User: What is the target, and where does the binder sit?

Expert: It is a DUF1488 domain-containing protein from Bradyrhizobium, possibly just one domain of it. An 89-residue helical minibinder lies across its strands and neighboring loops. All structures and binding effects here are computer predictions, not measurements.

User: The target sequence is: MIEFPNHSRSYDQTRRAVRFWGHDSAIEASFFIDEGALKRIQPDARPDESGFLNAFDSNRDAICAAAARIYVRGSRGSYNLVAANF

The starting binder is: DEEVEKAIEELISIVERKIYRDLRILDYLQNNPPEAVDFDEVRSMAEDDPEVKDMKNPESAFRYFEEKVKNDLDYLIALLEALRREAAQ

Computed backbone of the complex, before any changes:
């Protein structure tokens, strides 16, 4: 089962998304949630890096639950959460 | 129980090795000008991490490994706490 035991996250300007990580035992899974999804979750989010990071932090549980739903054990690479996942 | 403690200890060892590996990559990236970075060397040190397969930008690579190390350190702390709770039972 994938877990999100930490609060590490960062804004990736190239992808225009917040990166965060999940752990399935020794397997690390990298996730992105794009600005569109963050705006859907929190419509009053400021449209800058700190605003999107704050929106992520304020909605972490819902975002991690969505990430767990799209996670596939054994798949490599990163996962993308978009507005349709919410 | 001893099996749970052993499993946690094995995870801790794996995470520690990943952190040290990635710190060596960060040191390499920090100590070389961007035009001198050899991405075949970075991919080799990263043991074919699929996130680095097509990386060609040293700044993006540094940010990726920096965030990965931060994440793995937080996980290591969580594992150490889990081990101490298990050992106290």
């Amino acid at each position: 089962m994938i877990e999100f035991p930490n609060h590490s996250r960062s804004y990736d300007q190239t992808r225009r998304a917040v990166r965060f990580w999940g752990h399935d035992s020794a397997i690390e899974a990298s996730f992105f949630i794009d600005e569109g999804a963050l705006k859907r979750i929190q419509p009053d989010a400021r449209p800058d890096e700190s605003g999107f990071l704050n929106a992520f932090d304020s909605n972490r549980d819902a975002i991690c639950a969505a990430a767990a739903r799209i996670y596939v054990r054994g798949s490599r690479g990163s996962y993308n959460l978009v507005a349709a996942n919410f | 129980d001893e099996e749970v403690e052993k499993a946690i200890e094995e995870l801790i060892s794996i995470v520690e090795r990943k952190i040290y590996r990635d710190l060596r990559i960060l040191d390499y990236l920090q100590n070389n000008p961007p035009e001198a970075v050899d991405f075949d060397e970075v991919r080799s040190m990263a043991e074919d991490d699929p996130e680095v397969k097509d990386m060609k930008n040293p700044e993006s690579a540094f940010r990726y490994f920096e965030e990965k190390v931060k994440n793995d350190l937080d996980y290591l702390i969580a594992l150490l706490e889990a081990l101490r709770r298990e050992a106290a039972q």

What happens with the binder edits Lys18→Glu, Lys68→Glu, Asn71→Val and Tyr75→Lys?

Expert: Lys18 hydrogen-bonds to the backbone of target Ala26, and Lys68 pairs with target Glu28. Asn71 hydrogen-bonds to target Asn6 and His23, while Tyr75 touches target Pro5, His23 and Ser25. The candidate ranks far lower, with no reliable binding geometry. The new acids may repel Glu28, but no edit is isolated.

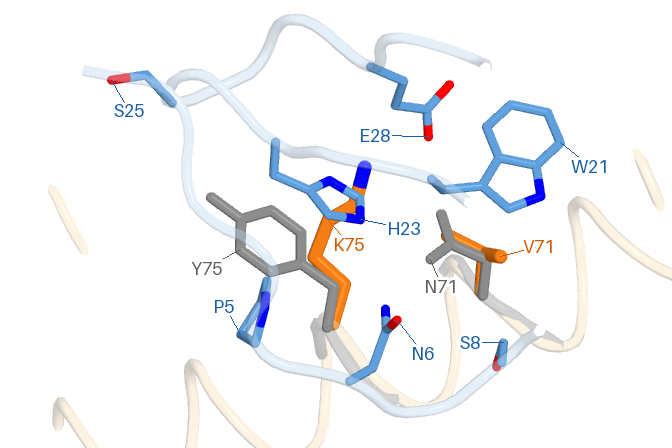
Asn71→Val and Tyr75→Lys on the earlier pose near target Trp21 and His23, with old side chains gray, new ones orange and target residues blue. In every panel, a dashed line is a polar contact in that particular model; a bond that most other predictions lack is treated as absent in the text.

User: What about Glu51→Lys alone?

Expert: Glu51, in a binder loop, forms a salt bridge with target Arg19. The edit is predicted to be strongly deleterious, leaving the binder's placement uncertain. Charge reversal probably turns attraction into repulsion.

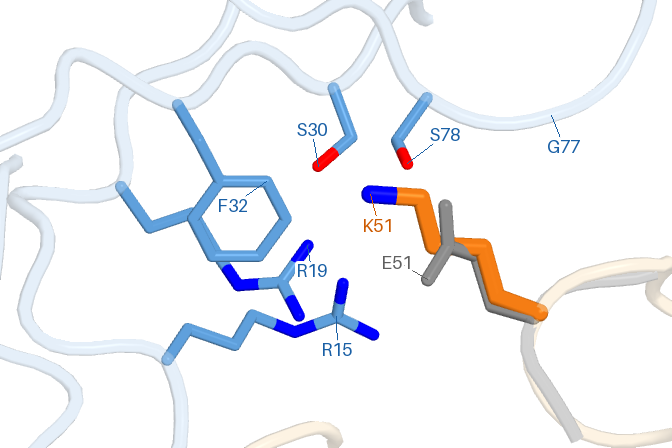
Glu51→Lys on the earlier pose, beside target Arg15 and Arg19.

User: And Asp54→Glu, Glu59→Arg, Lys70→Glu and Asp74→Val?

Expert: Asp54 and Glu59 have no stable target contacts. Lys70 grazes target Ser8, while Asp74 hydrogen-bonds to it and rests against target Asn6. This candidate ranks higher and becomes the running best. Of the new residues, only Val74 touches the target, at Asn6. Binder Glu67 gains a hydrogen bond to target Ser10 and a salt bridge to Arg19, which may help, though credit cannot be divided among the edits.

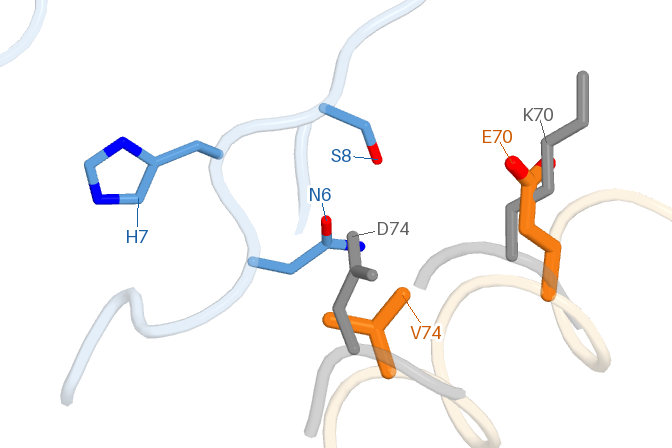
Asp74→Val and Lys70→Glu near target Asn6 and Ser8.

User: How do Leu11→Lys, Pro50→Leu, Tyr64→Leu and Glu67→Asp fare?

Expert: Leu11 lies against target Ser25 and Ala26, Pro50 against target Arg76 and Gly77, and Tyr64 against target Arg19. Glu67 holds its new polar links. The calculation strongly disfavors the set and settles on no dependable pose. Disrupted packing or aspartate's shorter reach could be responsible.

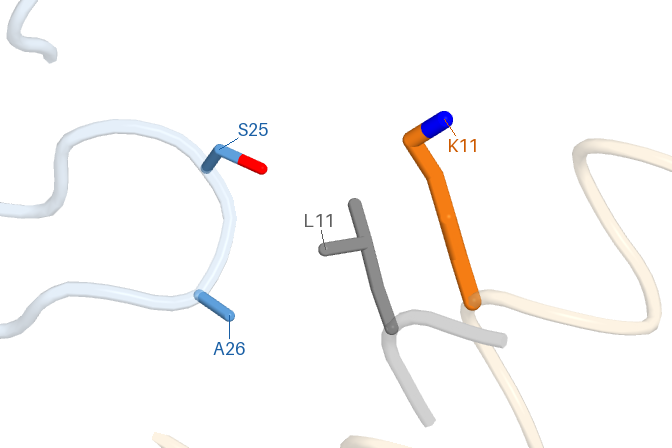
Leu11→Lys on the earlier pose, beside target Ser25 and Ala26.

User: What about Glu47→Thr with Glu67→Arg?

Expert: Glu47 only brushes target Arg76, whereas Glu67, on helix 3, engages target Ser10 and Arg19. The pair is far inferior by the score, and docking becomes uncertain. A positive charge facing Arg19 is the likelier cause.

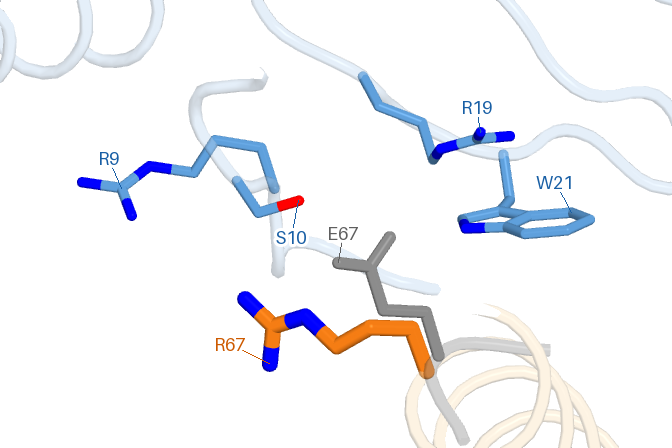
Glu67→Arg near target Ser10, Arg19 and Trp21.

User: Does Asp48→Glu matter?

Expert: Asp48, in the loop, has a backbone hydrogen bond with target Arg76. The edit is predicted to be neutral and is not kept. Glu48 makes no lasting contact, suggesting that this bond contributes little.

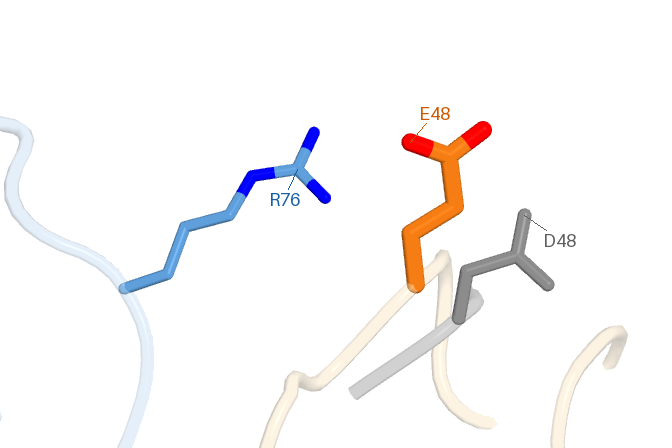
Asp48→Glu beside target Arg76.

User: And Asp49→Asn, Glu51→Asp, Asn71→Phe and Tyr75→Gln?

Expert: Asp49 skims target Arg76, and Glu51 now bridges target Arg15 and Arg19. Asn71 and Tyr75 flank target His23. The candidate ranks far below the running best, without a trustworthy pose. A shorter acid, crowding at position 71 or the lost tyrosine ring could each contribute.

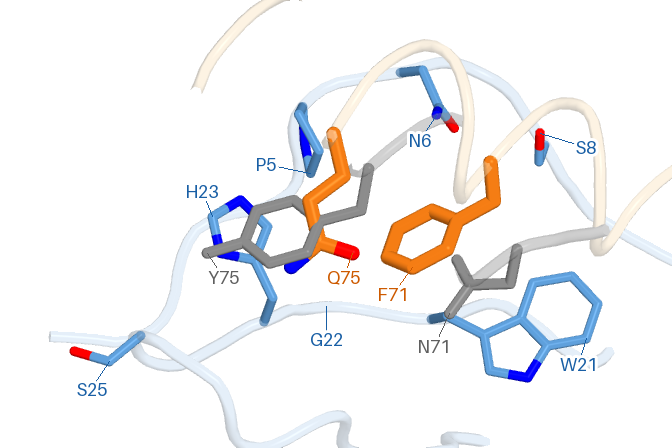
Asn71→Phe and Tyr75→Gln near target Pro5, Trp21 and His23.

User: What does Val74→Leu do?

Expert: Val74 sits against target Asn6. The candidate ranks about level, so valine stays. Leucine only lightly touches target Asn6 and Ser8, so its extra bulk apparently adds little.

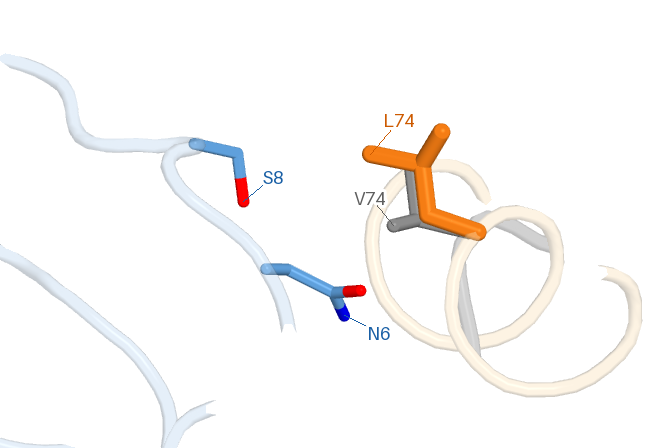
Val74→Leu beside target Asn6 and Ser8.

User: And Ala82→Arg?

Expert: Ala82, late in helix 3, has no persistent target contact. The calculation favors the edit, which joins the running best. Arg82 forms a salt bridge with target Glu3, probably extending the interface to a charge that alanine cannot reach.

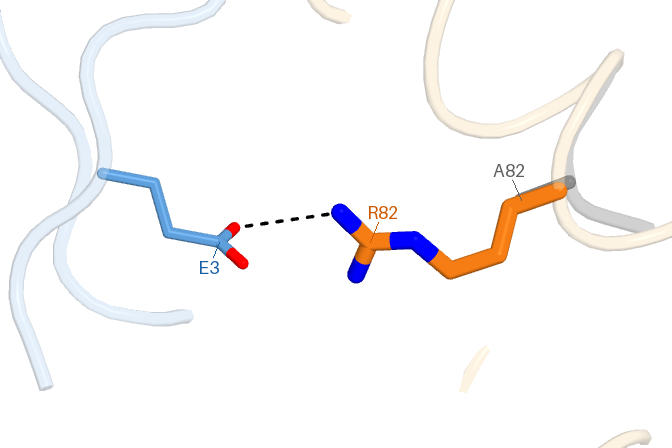
Ala82→Arg with target Glu3.

User: What about Lys18→Leu?

Expert: Lys18, on helix 1, hydrogen-bonds to target Ala26 and now also pairs with target Glu28. This candidate is far inferior by the score, with no well-defined pose. Leucine has neither a charge nor a side-chain hydrogen-bond donor, which likely explains the drop.

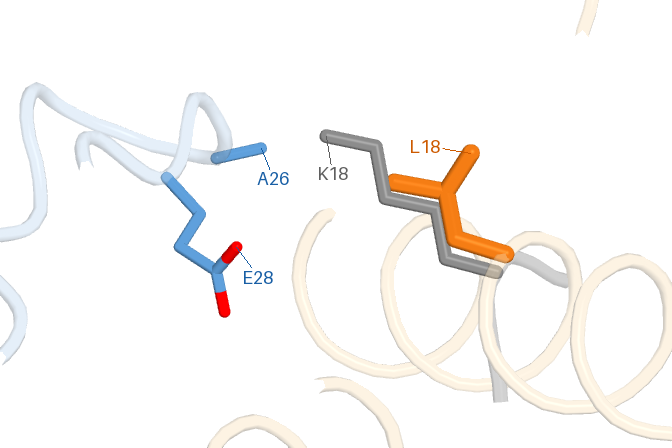
Lys18→Leu near target Ala26 and Glu28.

User: How about Asn71→Arg with Tyr75→Ala?

Expert: Asn71 touches target Asn6, Trp21 and His23, and Tyr75 covers target Pro5 and His23 while hydrogen-bonding to the Ser25 backbone. The pair is strongly disfavored, and the complex cannot be modelled reliably. Arginine may be too large, or the ring may be needed; these edits are not separated.

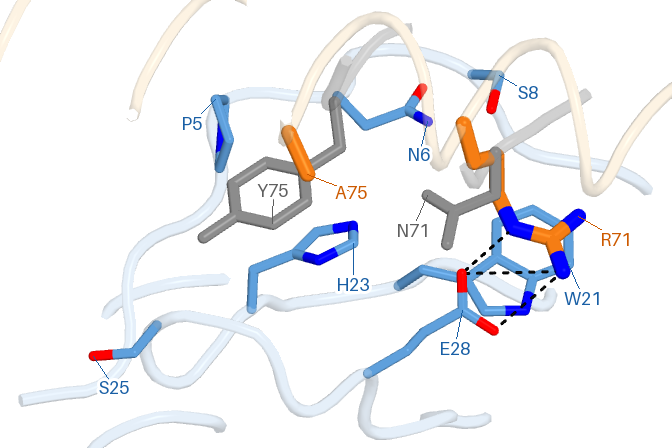
Asn71→Arg and Tyr75→Ala near target Pro5, Trp21 and His23.

User: And Glu51→Ile with Glu67→Ile?

Expert: Both glutamates pair with target Arg19, and Glu51 also reaches target Arg15 and Ser78. The candidate ranks much lower, with no clear placement. Hydrocarbon side chains presumably leave those arginines without partners.

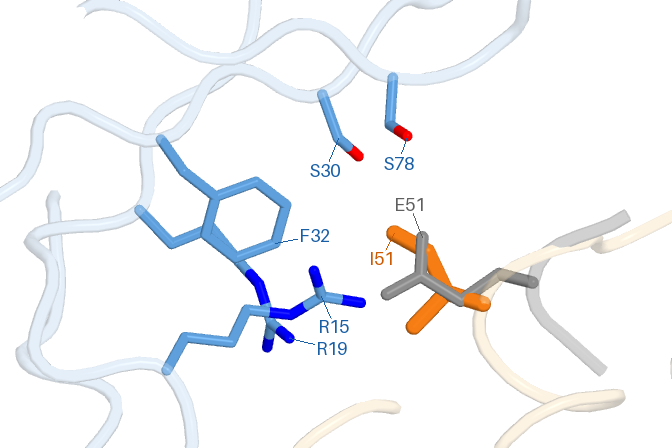
Glu51→Ile near target Arg15, Arg19 and Ser78.

User: What about Glu51→Tyr?

Expert: Glu51 again starts with its links to target Arg15, Arg19 and Ser78. The edit is predicted to be deleterious, though less severely. Tyr51 finds no steady partner, but binder Glu54 picks up target Arg15 and Ser78, perhaps partly replacing the missing acid.

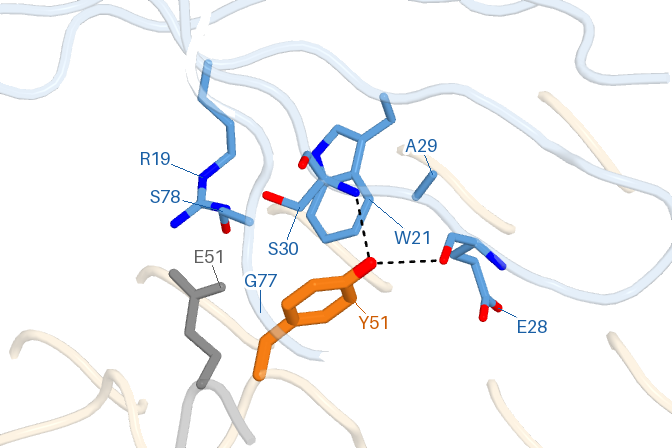
Glu51→Tyr near target Arg19, Trp21 and Ser78.

User: And Lys18→Arg with Asn71→Ala?

Expert: Lys18 engages target Ala26 and Glu28, while Asn71 hydrogen-bonds to target Asn6 and His23 and leans on Trp21. The candidate is far superior by the score and becomes the running best. Arg18 preserves lysine's interactions, and Ala71 nestles against Asn6 and Trp21. Binder Tyr64 and Glu67 gain contact with Trp21, and binder Asp72 hydrogen-bonds to His23. Alanine may let the helix settle closer, but neither edit is tested alone.

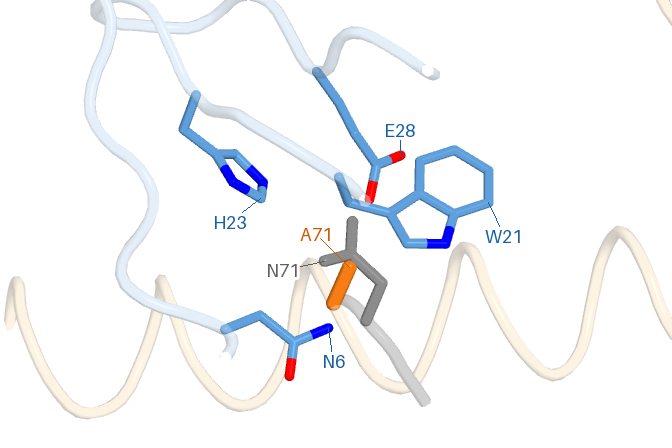
Asn71→Ala among target Asn6, Trp21 and His23.

User: What does Glu67→Ala do?

Expert: Glu67 contacts target Ser10, Arg19 and Trp21. The edit is predicted to be strongly deleterious. Ala67 still touches Trp21 but loses the hydrogen bond and salt bridge, so the carboxylate seems to be what matters.

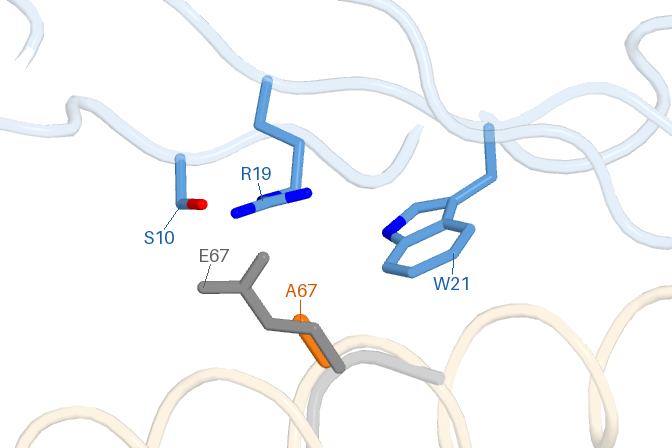
Glu67→Ala near target Ser10, Arg19 and Trp21.

User: And Glu10→His?

Expert: Binder Glu10, on helix 1, has no sustained target contact. The candidate ranks far lower. His10 has none either, yet the binder shifts and its Leu11 leaves target Ser25 and Ala26. The contacts do not explain why.

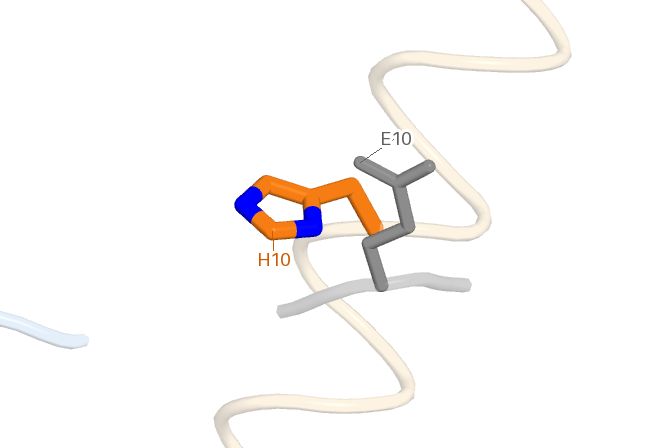
Glu10→His, with the earlier binder overlaid on the new pose.

User: Which design is best overall?

Expert: The one carrying Lys18→Arg, Asp54→Glu, Glu59→Arg, Lys70→Glu, Asn71→Ala, Asp74→Val and Ala82→Arg. It ranks far above the start, with a confidently predicted interface.

Its sequence is: DEEVEKAIEELISIVERRIYRDLRILDYLQNNPPEAVDFDEVRSMAEDDPEVKEMKNPRSAFRYFEEKVEADLVYLIALLERLRREAAQ

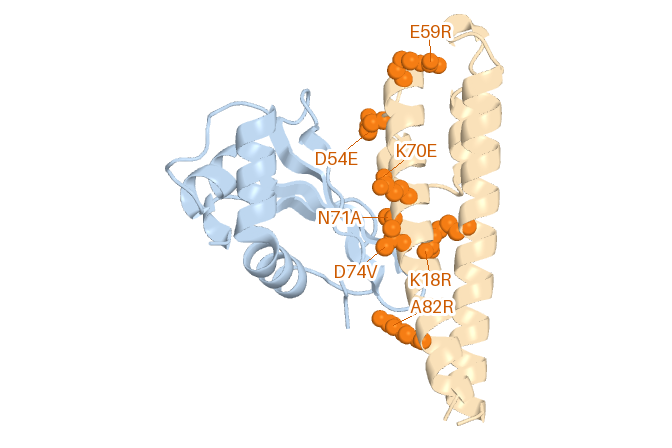
The final complex, with the target pale blue, the binder pale orange and changed side chains as orange spheres.

User: What does this target want from a binder?

Expert: The predictions favor matched charges around a closely packed center. Glutamates at binder positions 51 and 67 face target Arg19, also reaching Arg15 and Ser10 respectively. A long, positive hydrogen-bond donor at 18 suits target Ala26 and Glu28, and arginine at 82 reaches target Glu3.

In the center, the best design surrounds target Trp21 with Tyr64, Lys68 and a small Ala71, while its Tyr75 covers target Pro5 and His23 and its Leu11 meets target Ser25 and Ala26. Support for these is less direct, since they change only in groups.

Position 48 tolerates either acid, and 74 takes valine or leucine. The predictions argue against removing or reversing the charges at 18, 51 and 67, against replacing Tyr75 while putting a bulkier or more hydrophobic residue at 71, and against histidine at 10, even though that position lies outside the contacts.